The target is the phage gp6-like head-tail connector protein.

Target sequence: MTVTDTLSQADELRLNTISDEQKAAWVIGLDQQIGERIDMASYIHSWPAGDGELLLPAPYDRVYVLYLCSQIDYYNNETALYGNDKAVYDEAMSEAMAWWRRQHCPDDTGNVQVMG

Starting minibinder: SAERRAEQLALLTRVVTEQIEELRRLNPDKAEEIARRLEGIQEANRDNPREALRQLNQLRREAAIAIAAAQ

Predicted starting complex, target first:
Amino acid sequence: MTVTDTLSQADELRLNTISDEQKAAWVIGLDQQIGERIDMASYIHSWPAGDGELLLPAPYDRVYVLYLCSQIDYYNNETALYGNDKAVYDEAMSEAMAWWRRQHCPDDTGNVQVMG
Amino acid sequence: SAERRAEQLALLTRVVTEQIEELRRLNPDKAEEIARRLEGIQEANRDNPREALRQLNQLRREAAIAIAAAQ
């Protein structure tokens, strides 16, 4: 998923008048925060010139769209929508970070994956 | 509502038209591509304003990207 893909998906869910530059800055900021948490450098520093693939792969890249929707609702003073968005985002981010830790724990190479 | 969608369609069309004019100075071939796509979106979606909005917003963003790339 790219920054442009994130903008397009969020705009389909939340029609808005916020500039693409502002929305891109929010997505870029999140990818940098994710990079700090997983000890990886984000490749994305500008948009549209620096657009490219964000750090998290599918299906965990859904955090970017969820985050952007929350920022759009917060920016538009949609307090109830923002609260719901934040809860869904927090759960998705927690899942992504748990997945990342499983991929980078040497002790898990021999373990059977737990069925949900 | 239908009235709100008509207003949004008019707004997005105006924005894209202005972008095309700016692009004609910066990248004329891209400006003509965007112009043809604008007309195509309007023709293909006469009876589907929701789909017209989605495609126009995508086109607006692509035009914004093209302007930034030409600067």

Every structure and binding effect described here is computed, and none is measured.

Is the R61Y design worse at binding the target than the starting design? No, it is predicted to be about equivalent, and the start remains the current lead. On the binder's third helix, Arg61 forms salt bridges with target Asp11 and Asp20, hydrogen-bonds to Ser8 and rests against Leu7 and Trp47. Tyrosine gives up the salt bridges but still touches all five residues, hydrogen-bonding to Asp11 and also reaching Thr4. Its broad ring and hydroxyl may make up for the missing charge.

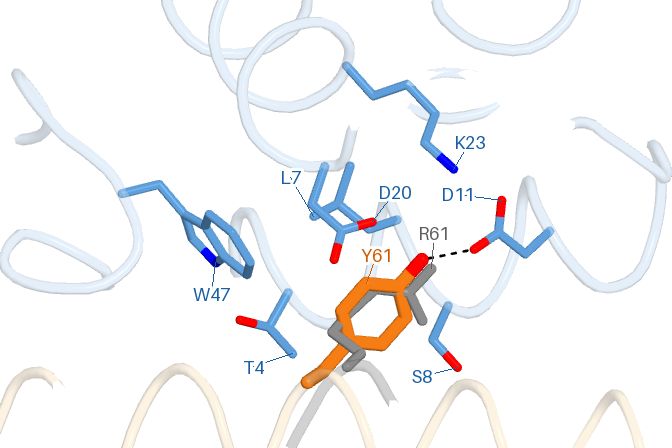
R61Y beside target Leu7, Asp11, Asp20 and Trp47, with the old side chain gray, the new one orange and target residues blue. Each close-up shows one of several predicted models, with close polar atoms joined by dashes; the text goes by what most predictions agree on, which may be fewer bonds.

Is R54Y/R61E/A64N bad news for binding? Yes, predicted binding suffers. In the lead, these third-helix positions lie against target Glu12, bridge Asp11 and Asp20, and graze Asp20, respectively. The new design has no reliable placement on the target. A glutamate facing two aspartates could well be repelled, but the three mutations cannot be judged separately.

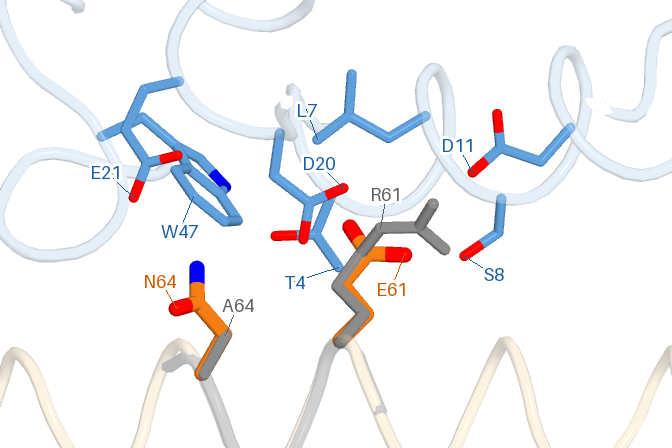
R61E and A64N laid onto the earlier design's pose, near target Asp11, Asp20 and Trp47.

Is binding worse or better with L12V? Worse, by prediction. Leu12, on the binder's first helix, has no consistent target contact, and the valine design finds no dependable pose, so contacts cannot explain the drop. Valine is shorter and less suited to helices, which might unsettle the binder itself.

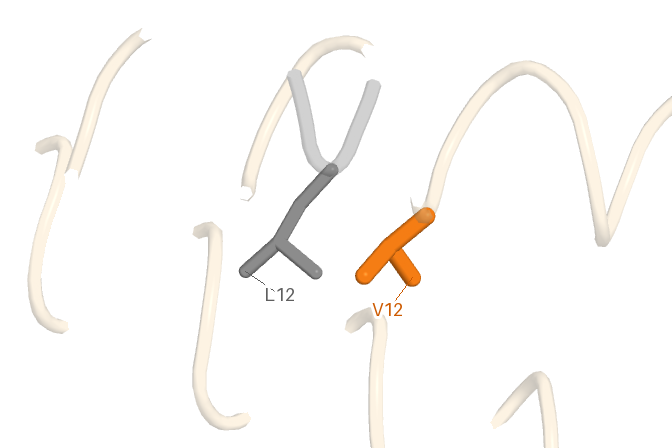
L12V, with no target residue close enough to be drawn.

Is A68V favourable or unfavourable for binding? Neither; it looks neutral in the prediction and is not kept. Ala68, near the end of the binder's third helix, makes no lasting contact with the target. The valine design's position is uncertain, leaving no evidence that the extra bulk finds a partner.

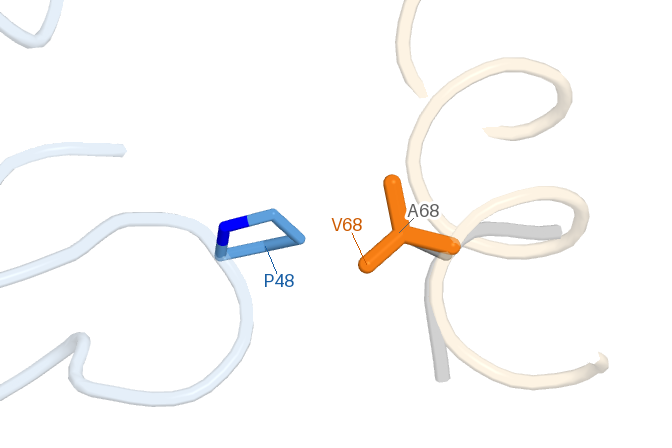
A68V near target Pro48.

Is the R60K design predicted to bind more strongly? Yes, much more strongly, and it becomes the current lead. Arg60, on the binder's third helix, forms salt bridges with target Asp11 and Asp20. Lysine instead hydrogen-bonds to the backbone of Ile18, while staying near the like-charged Lys23.

The whole binder shifts: its Gln8 and Leu12 now meet target Thr17 and its Arg50 meets Leu15, although its Asn57 loses a hydrogen bond to Asp11. The benefit probably comes from this new seating against the target's loop, which lysine's smaller tip may allow.

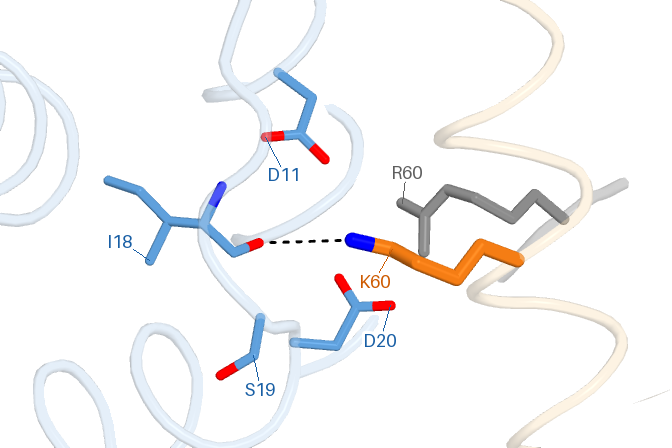
R60K with target Asp11, Ile18, Ser19 and Asp20.

Does R5L/L11I/R61V bind worse than the current lead? Yes, it is predicted to be far worse, with no trustworthy pose. In the lead, first-helix Arg5 and Leu11 only brush target Leu15 and Thr17, whereas Arg61 engages Leu7, Asp11, Asp20 and Trp47. Short, nonpolar valine seems a poor substitute there, though the other mutations may contribute.

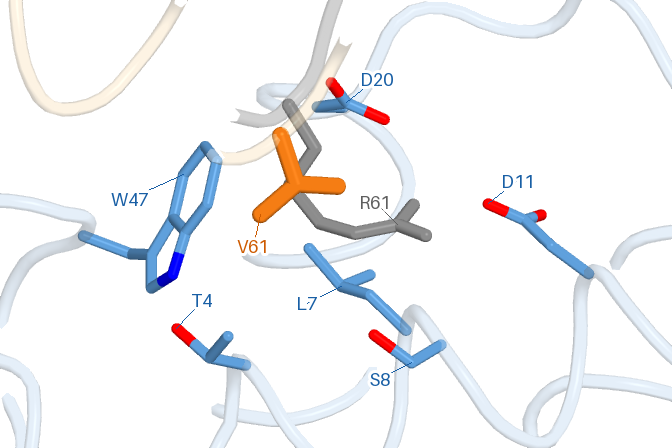
R61V with target Leu7, Asp11, Asp20 and Trp47.

Does N48D/L53I/Q58K spell trouble for binding? No, predicted binding rises, and all three mutations pass into the current lead. Binder positions 48, in a loop, and 58, on the third helix, have no stable target contact before or after. Ile53 sits against target Leu15, as Leu53 does.

Elsewhere, binder Arg5 and Arg54 settle against Leu15, and Arg4 gains a salt bridge to target Glu78, while Arg54 loses one to Glu12. Fuller cover of the hydrophobic Leu15 may help, but no single mutation can take the credit.

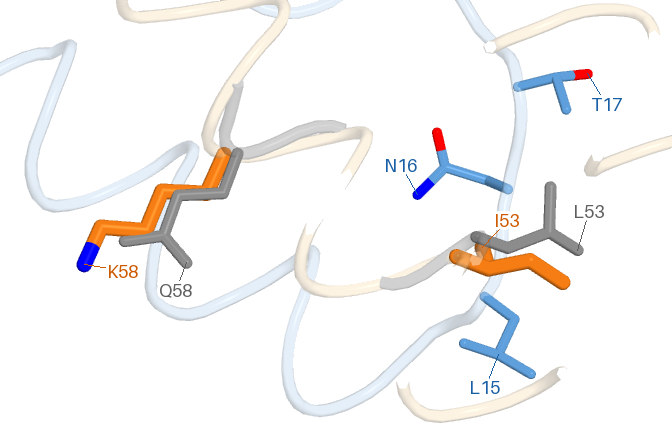
L53I and Q58K with target Leu15, Asn16 and Thr17.

Does binding get worse or better with R54A? Much worse, according to the calculation. From the binder's third helix, Arg54 lies along target Glu12 and Leu15, while alanine hardly reaches Glu12. Binder Arg5 also leaves Leu15 and Leu12 leaves Thr17, despite new contacts elsewhere. Arginine's long side chain appears to help seat the binder.

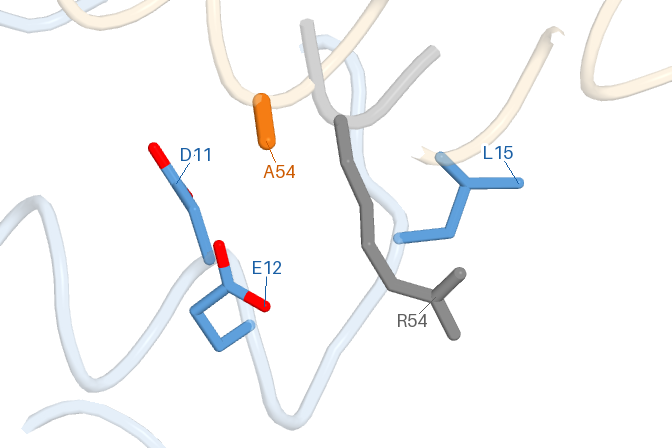
R54A with target Asp11, Glu12 and Leu15.

Does Q8S favour or disfavour binding? Neither; the prediction is about level, and the lead keeps Gln8. This first-helix residue rests on target Thr17, which the shorter serine only skims. Binder Arg4 and Arg61 lose salt bridges to Glu78 and Asp20, and Arg5 slips off Leu15. None of these contacts seems indispensable.

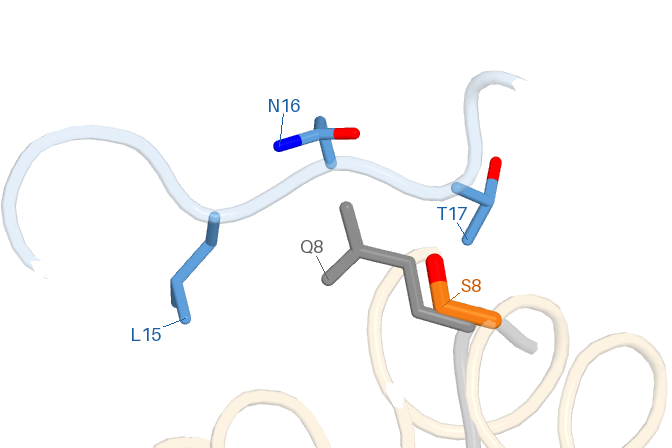
Q8S with target Leu15, Asn16 and Thr17.

Is R61H expected to strengthen binding? No, it appears to weaken it greatly. Histidine retains the binder's contacts with target Leu7, Ser8 and Trp47, but replaces the salt bridges to Asp11 and Asp20 with hydrogen bonds. Binder Gln8 also leaves Thr17. Lost charge is unlikely to be the whole reason, since tyrosine holds level in the starting design; histidine's shorter reach may matter too.

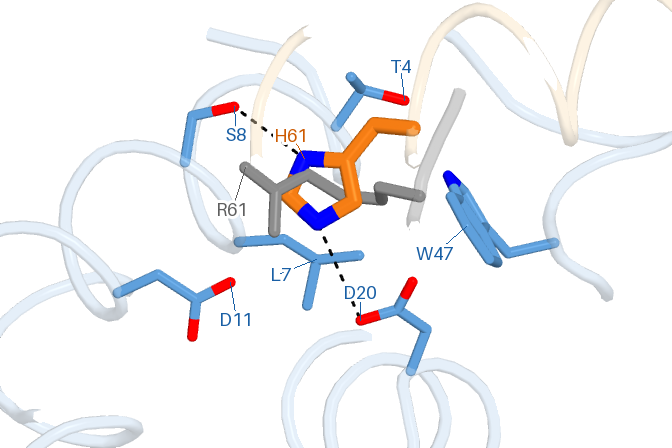
R61H with target Leu7, Ser8, Asp11, Asp20 and Trp47.

Is L12M/R50L/I53M a poorer binder than the current lead? Yes, it is modelled as much poorer. Binder Met12 stays on target Thr17 and Met53 on Leu15, but Leu50 scarcely meets Leu15, which Arg50 covers. Binder Arg5 and Arg54 also lose Leu15, and Asn57 loses Asp11. Together the mutations seem to loosen the fit around Leu15, even though all the new side chains are hydrophobic.

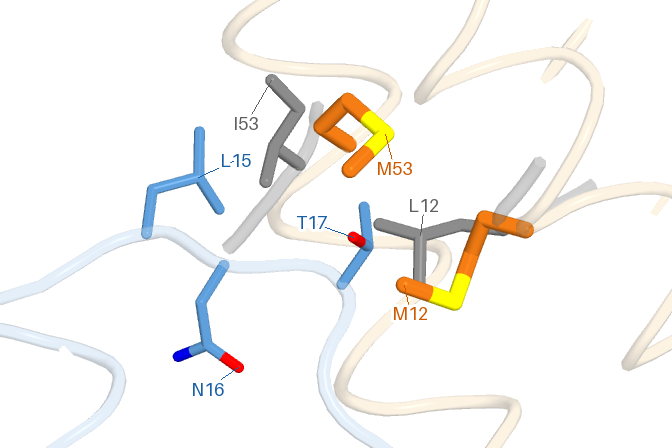
I53M and L12M with target Leu15, Asn16 and Thr17.

Is R5Q bad news for binding? Yes, computed binding falls. Arg5, on the binder's first helix, leans on target Leu15, and the shorter glutamine makes only glancing contact. Binder Arg54 regains its salt bridge to Glu12, yet this does not offset the change. Reduced cover of Leu15 is a possible cause.

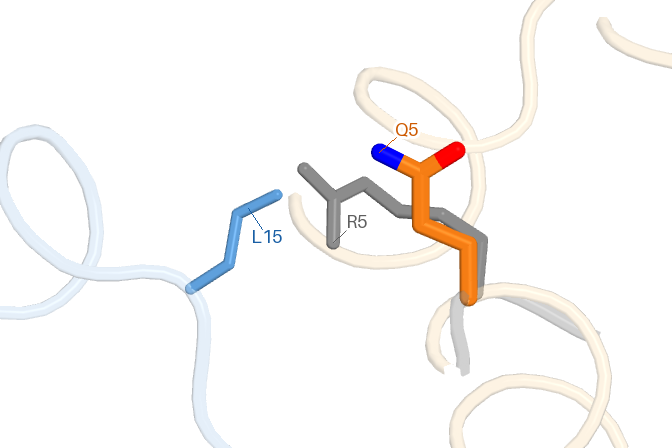
R5Q beside target Leu15.

Is binding worse or better with R50M? It is predicted to be worse. On the binder's third helix, methionine touches target Leu15 just as arginine does, and the only contact lost is between binder Asn57 and target Asp11. That explains little, though arginine's charge may suit this acidic target.

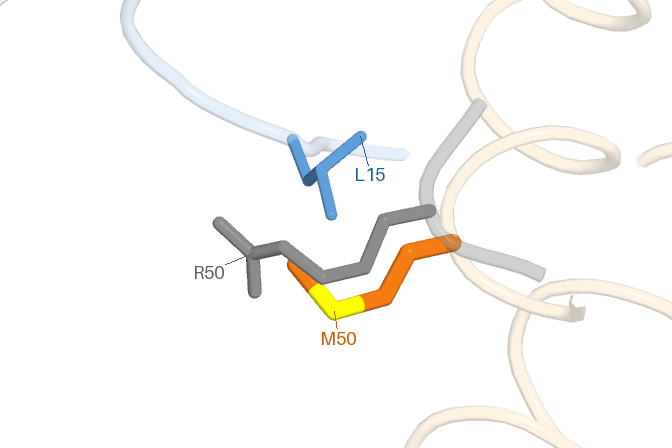
R50M beside target Leu15.

Is L12M on its own favourable or unfavourable? Unfavourable, in the prediction. Methionine keeps the contact with target Thr17, but binder Leu11 loses that residue, Arg5 loses Leu15 and Arg4 loses Glu78. A new salt bridge from binder Lys58 to target Glu12 does not compensate. With valine also faring worse, leucine's particular shape may position the first helix best.

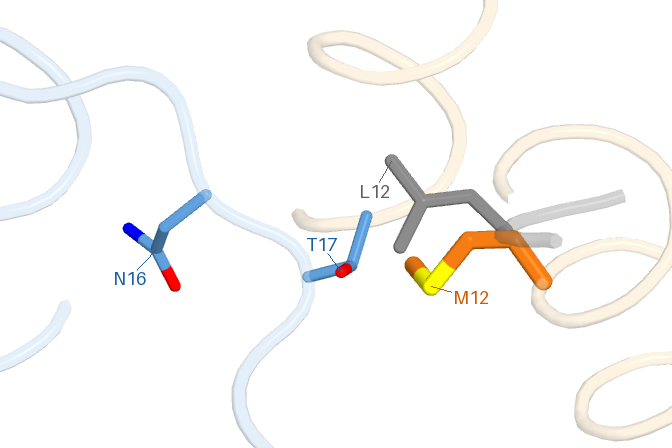
L12M with target Asn16 and Thr17.

Is the L11Y design predicted to bind more strongly? No, it appears to bind more weakly. Both side chains reach from the binder's first helix to target Thr17, so the larger ring gains no new partner. On the third helix, binder Ile65 loses target Pro48. The ring may nudge the binder out of place, but the contacts give no clear cause.

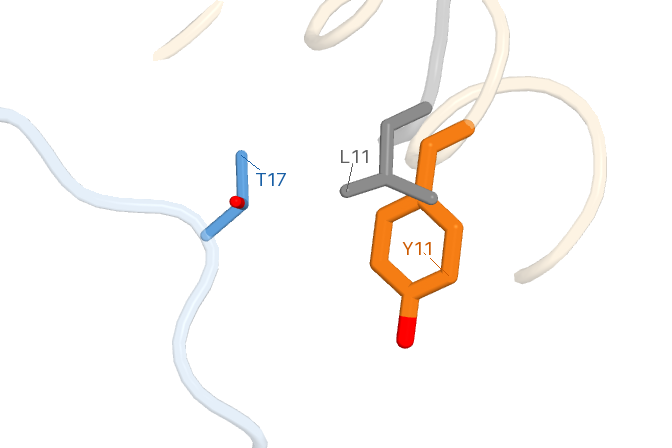
L11Y beside target Thr17.

Does L11R/R61M/I65K bind worse than the current lead? Yes, far worse by computation. Binder Arg11 still meets target Thr17. Met61 touches Thr4, Leu7, Ser8 and Trp47 but cannot form arginine's salt bridges to Asp11 and Asp20. Lys65 pairs with target Asp51, abandoning isoleucine's nonpolar contact with Trp47 and Pro48. Binder Leu12 and Ile53 also lose the target's loop. Any of these losses could contribute.

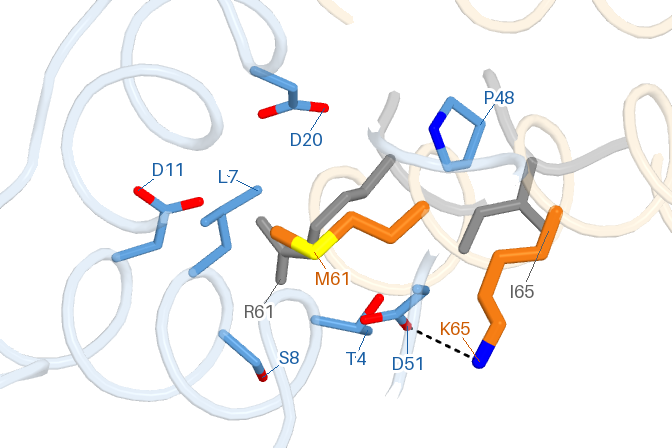
R61M and I65K with target Leu7, Asp11, Asp20, Pro48 and Asp51.

Does Q8M spell trouble for binding? No, predicted binding improves, and this design becomes the current lead. Where binder Gln8 meets only target Thr17, methionine stretches across Leu15, Asn16 and Thr17. Its flexible, nonpolar chain probably fits the loop well enough to outweigh binder Arg5 leaving Leu15 and Arg61 losing its salt bridge to Asp20.

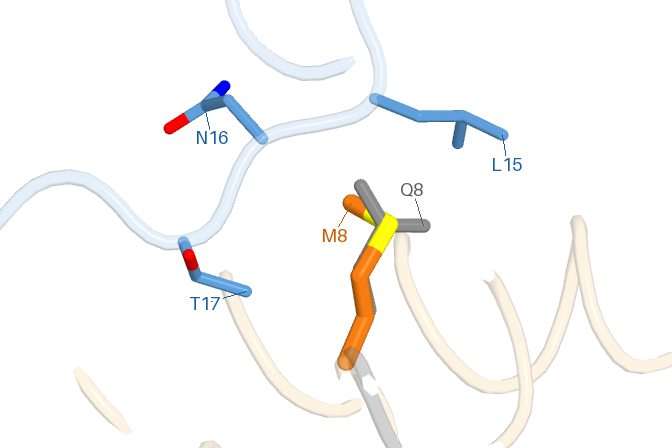
Q8M with target Leu15, Asn16 and Thr17.

Is binding worse or better with R61Q? Far worse, as modelled. Arg61 spans target Leu7, Ser8, Asp20 and Trp47 and forms a salt bridge with Asp11. Glutamine manages only a hydrogen bond to Asp11 and contact with Trp47, while binder Arg54 loses Leu15 and Ile65 loses Trp47. It seems too small to fill this site.

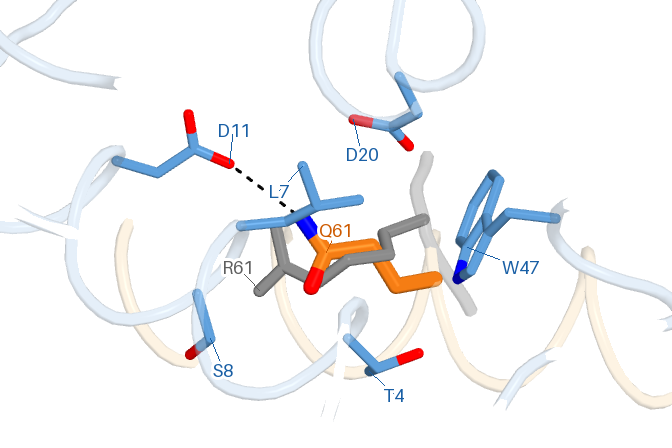
R61Q with target Leu7, Ser8, Asp11, Asp20 and Trp47.

The best design overall carries Q8M/N48D/L53I/Q58K/R60K. It is predicted to bind far better than the start, with a confidently modelled interface.

Final sequence: SAERRAEMLALLTRVVTEQIEELRRLNPDKAEEIARRLEGIQEANRDDPREAIRQLNKLKREAAIAIAAAQ

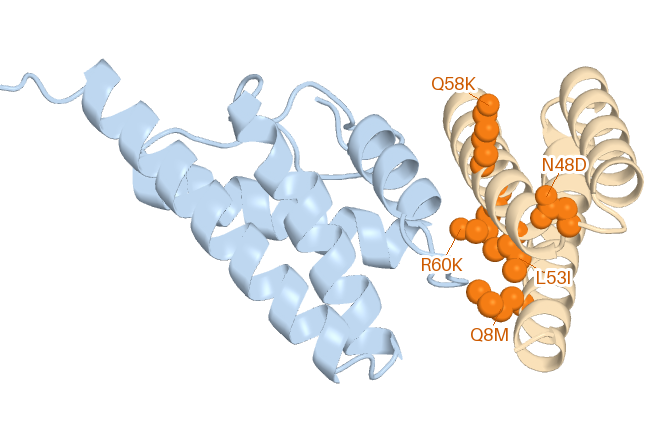
The final complex, with the target pale blue, the binder pale orange and side chains that differ from the start as orange spheres.

What does this target want from a binder? The predictions favour close cover of its loop from Leu15 to Thr17. Binder Met8 spans that loop, Leu11 and Leu12 rest on Thr17, and Arg50, Ile53 and Arg54 surround Leu15, while Asn57 hydrogen-bonds to the Asn16 backbone. Lysine is favoured over arginine at binder position 60, where it ends up paired with target Asp20.

Binder position 61 appears to need a large side chain that can both lie against target Leu7 and Trp47 and bond to Asp11. Arginine does this, and tyrosine matches it in the starting design. Nonpolar Ala64, Ile65 and Ala68 complete the binder's interface at target Trp47 and Pro48.

The predictions argue against histidine or glutamine at binder position 61, alanine at 54, methionine at 50, glutamine at 5, tyrosine at 11, and valine or methionine at 12. Across these designs, a well-fitting surface seems a better guide to predicted binding than added salt bridges or hydrophobicity alone.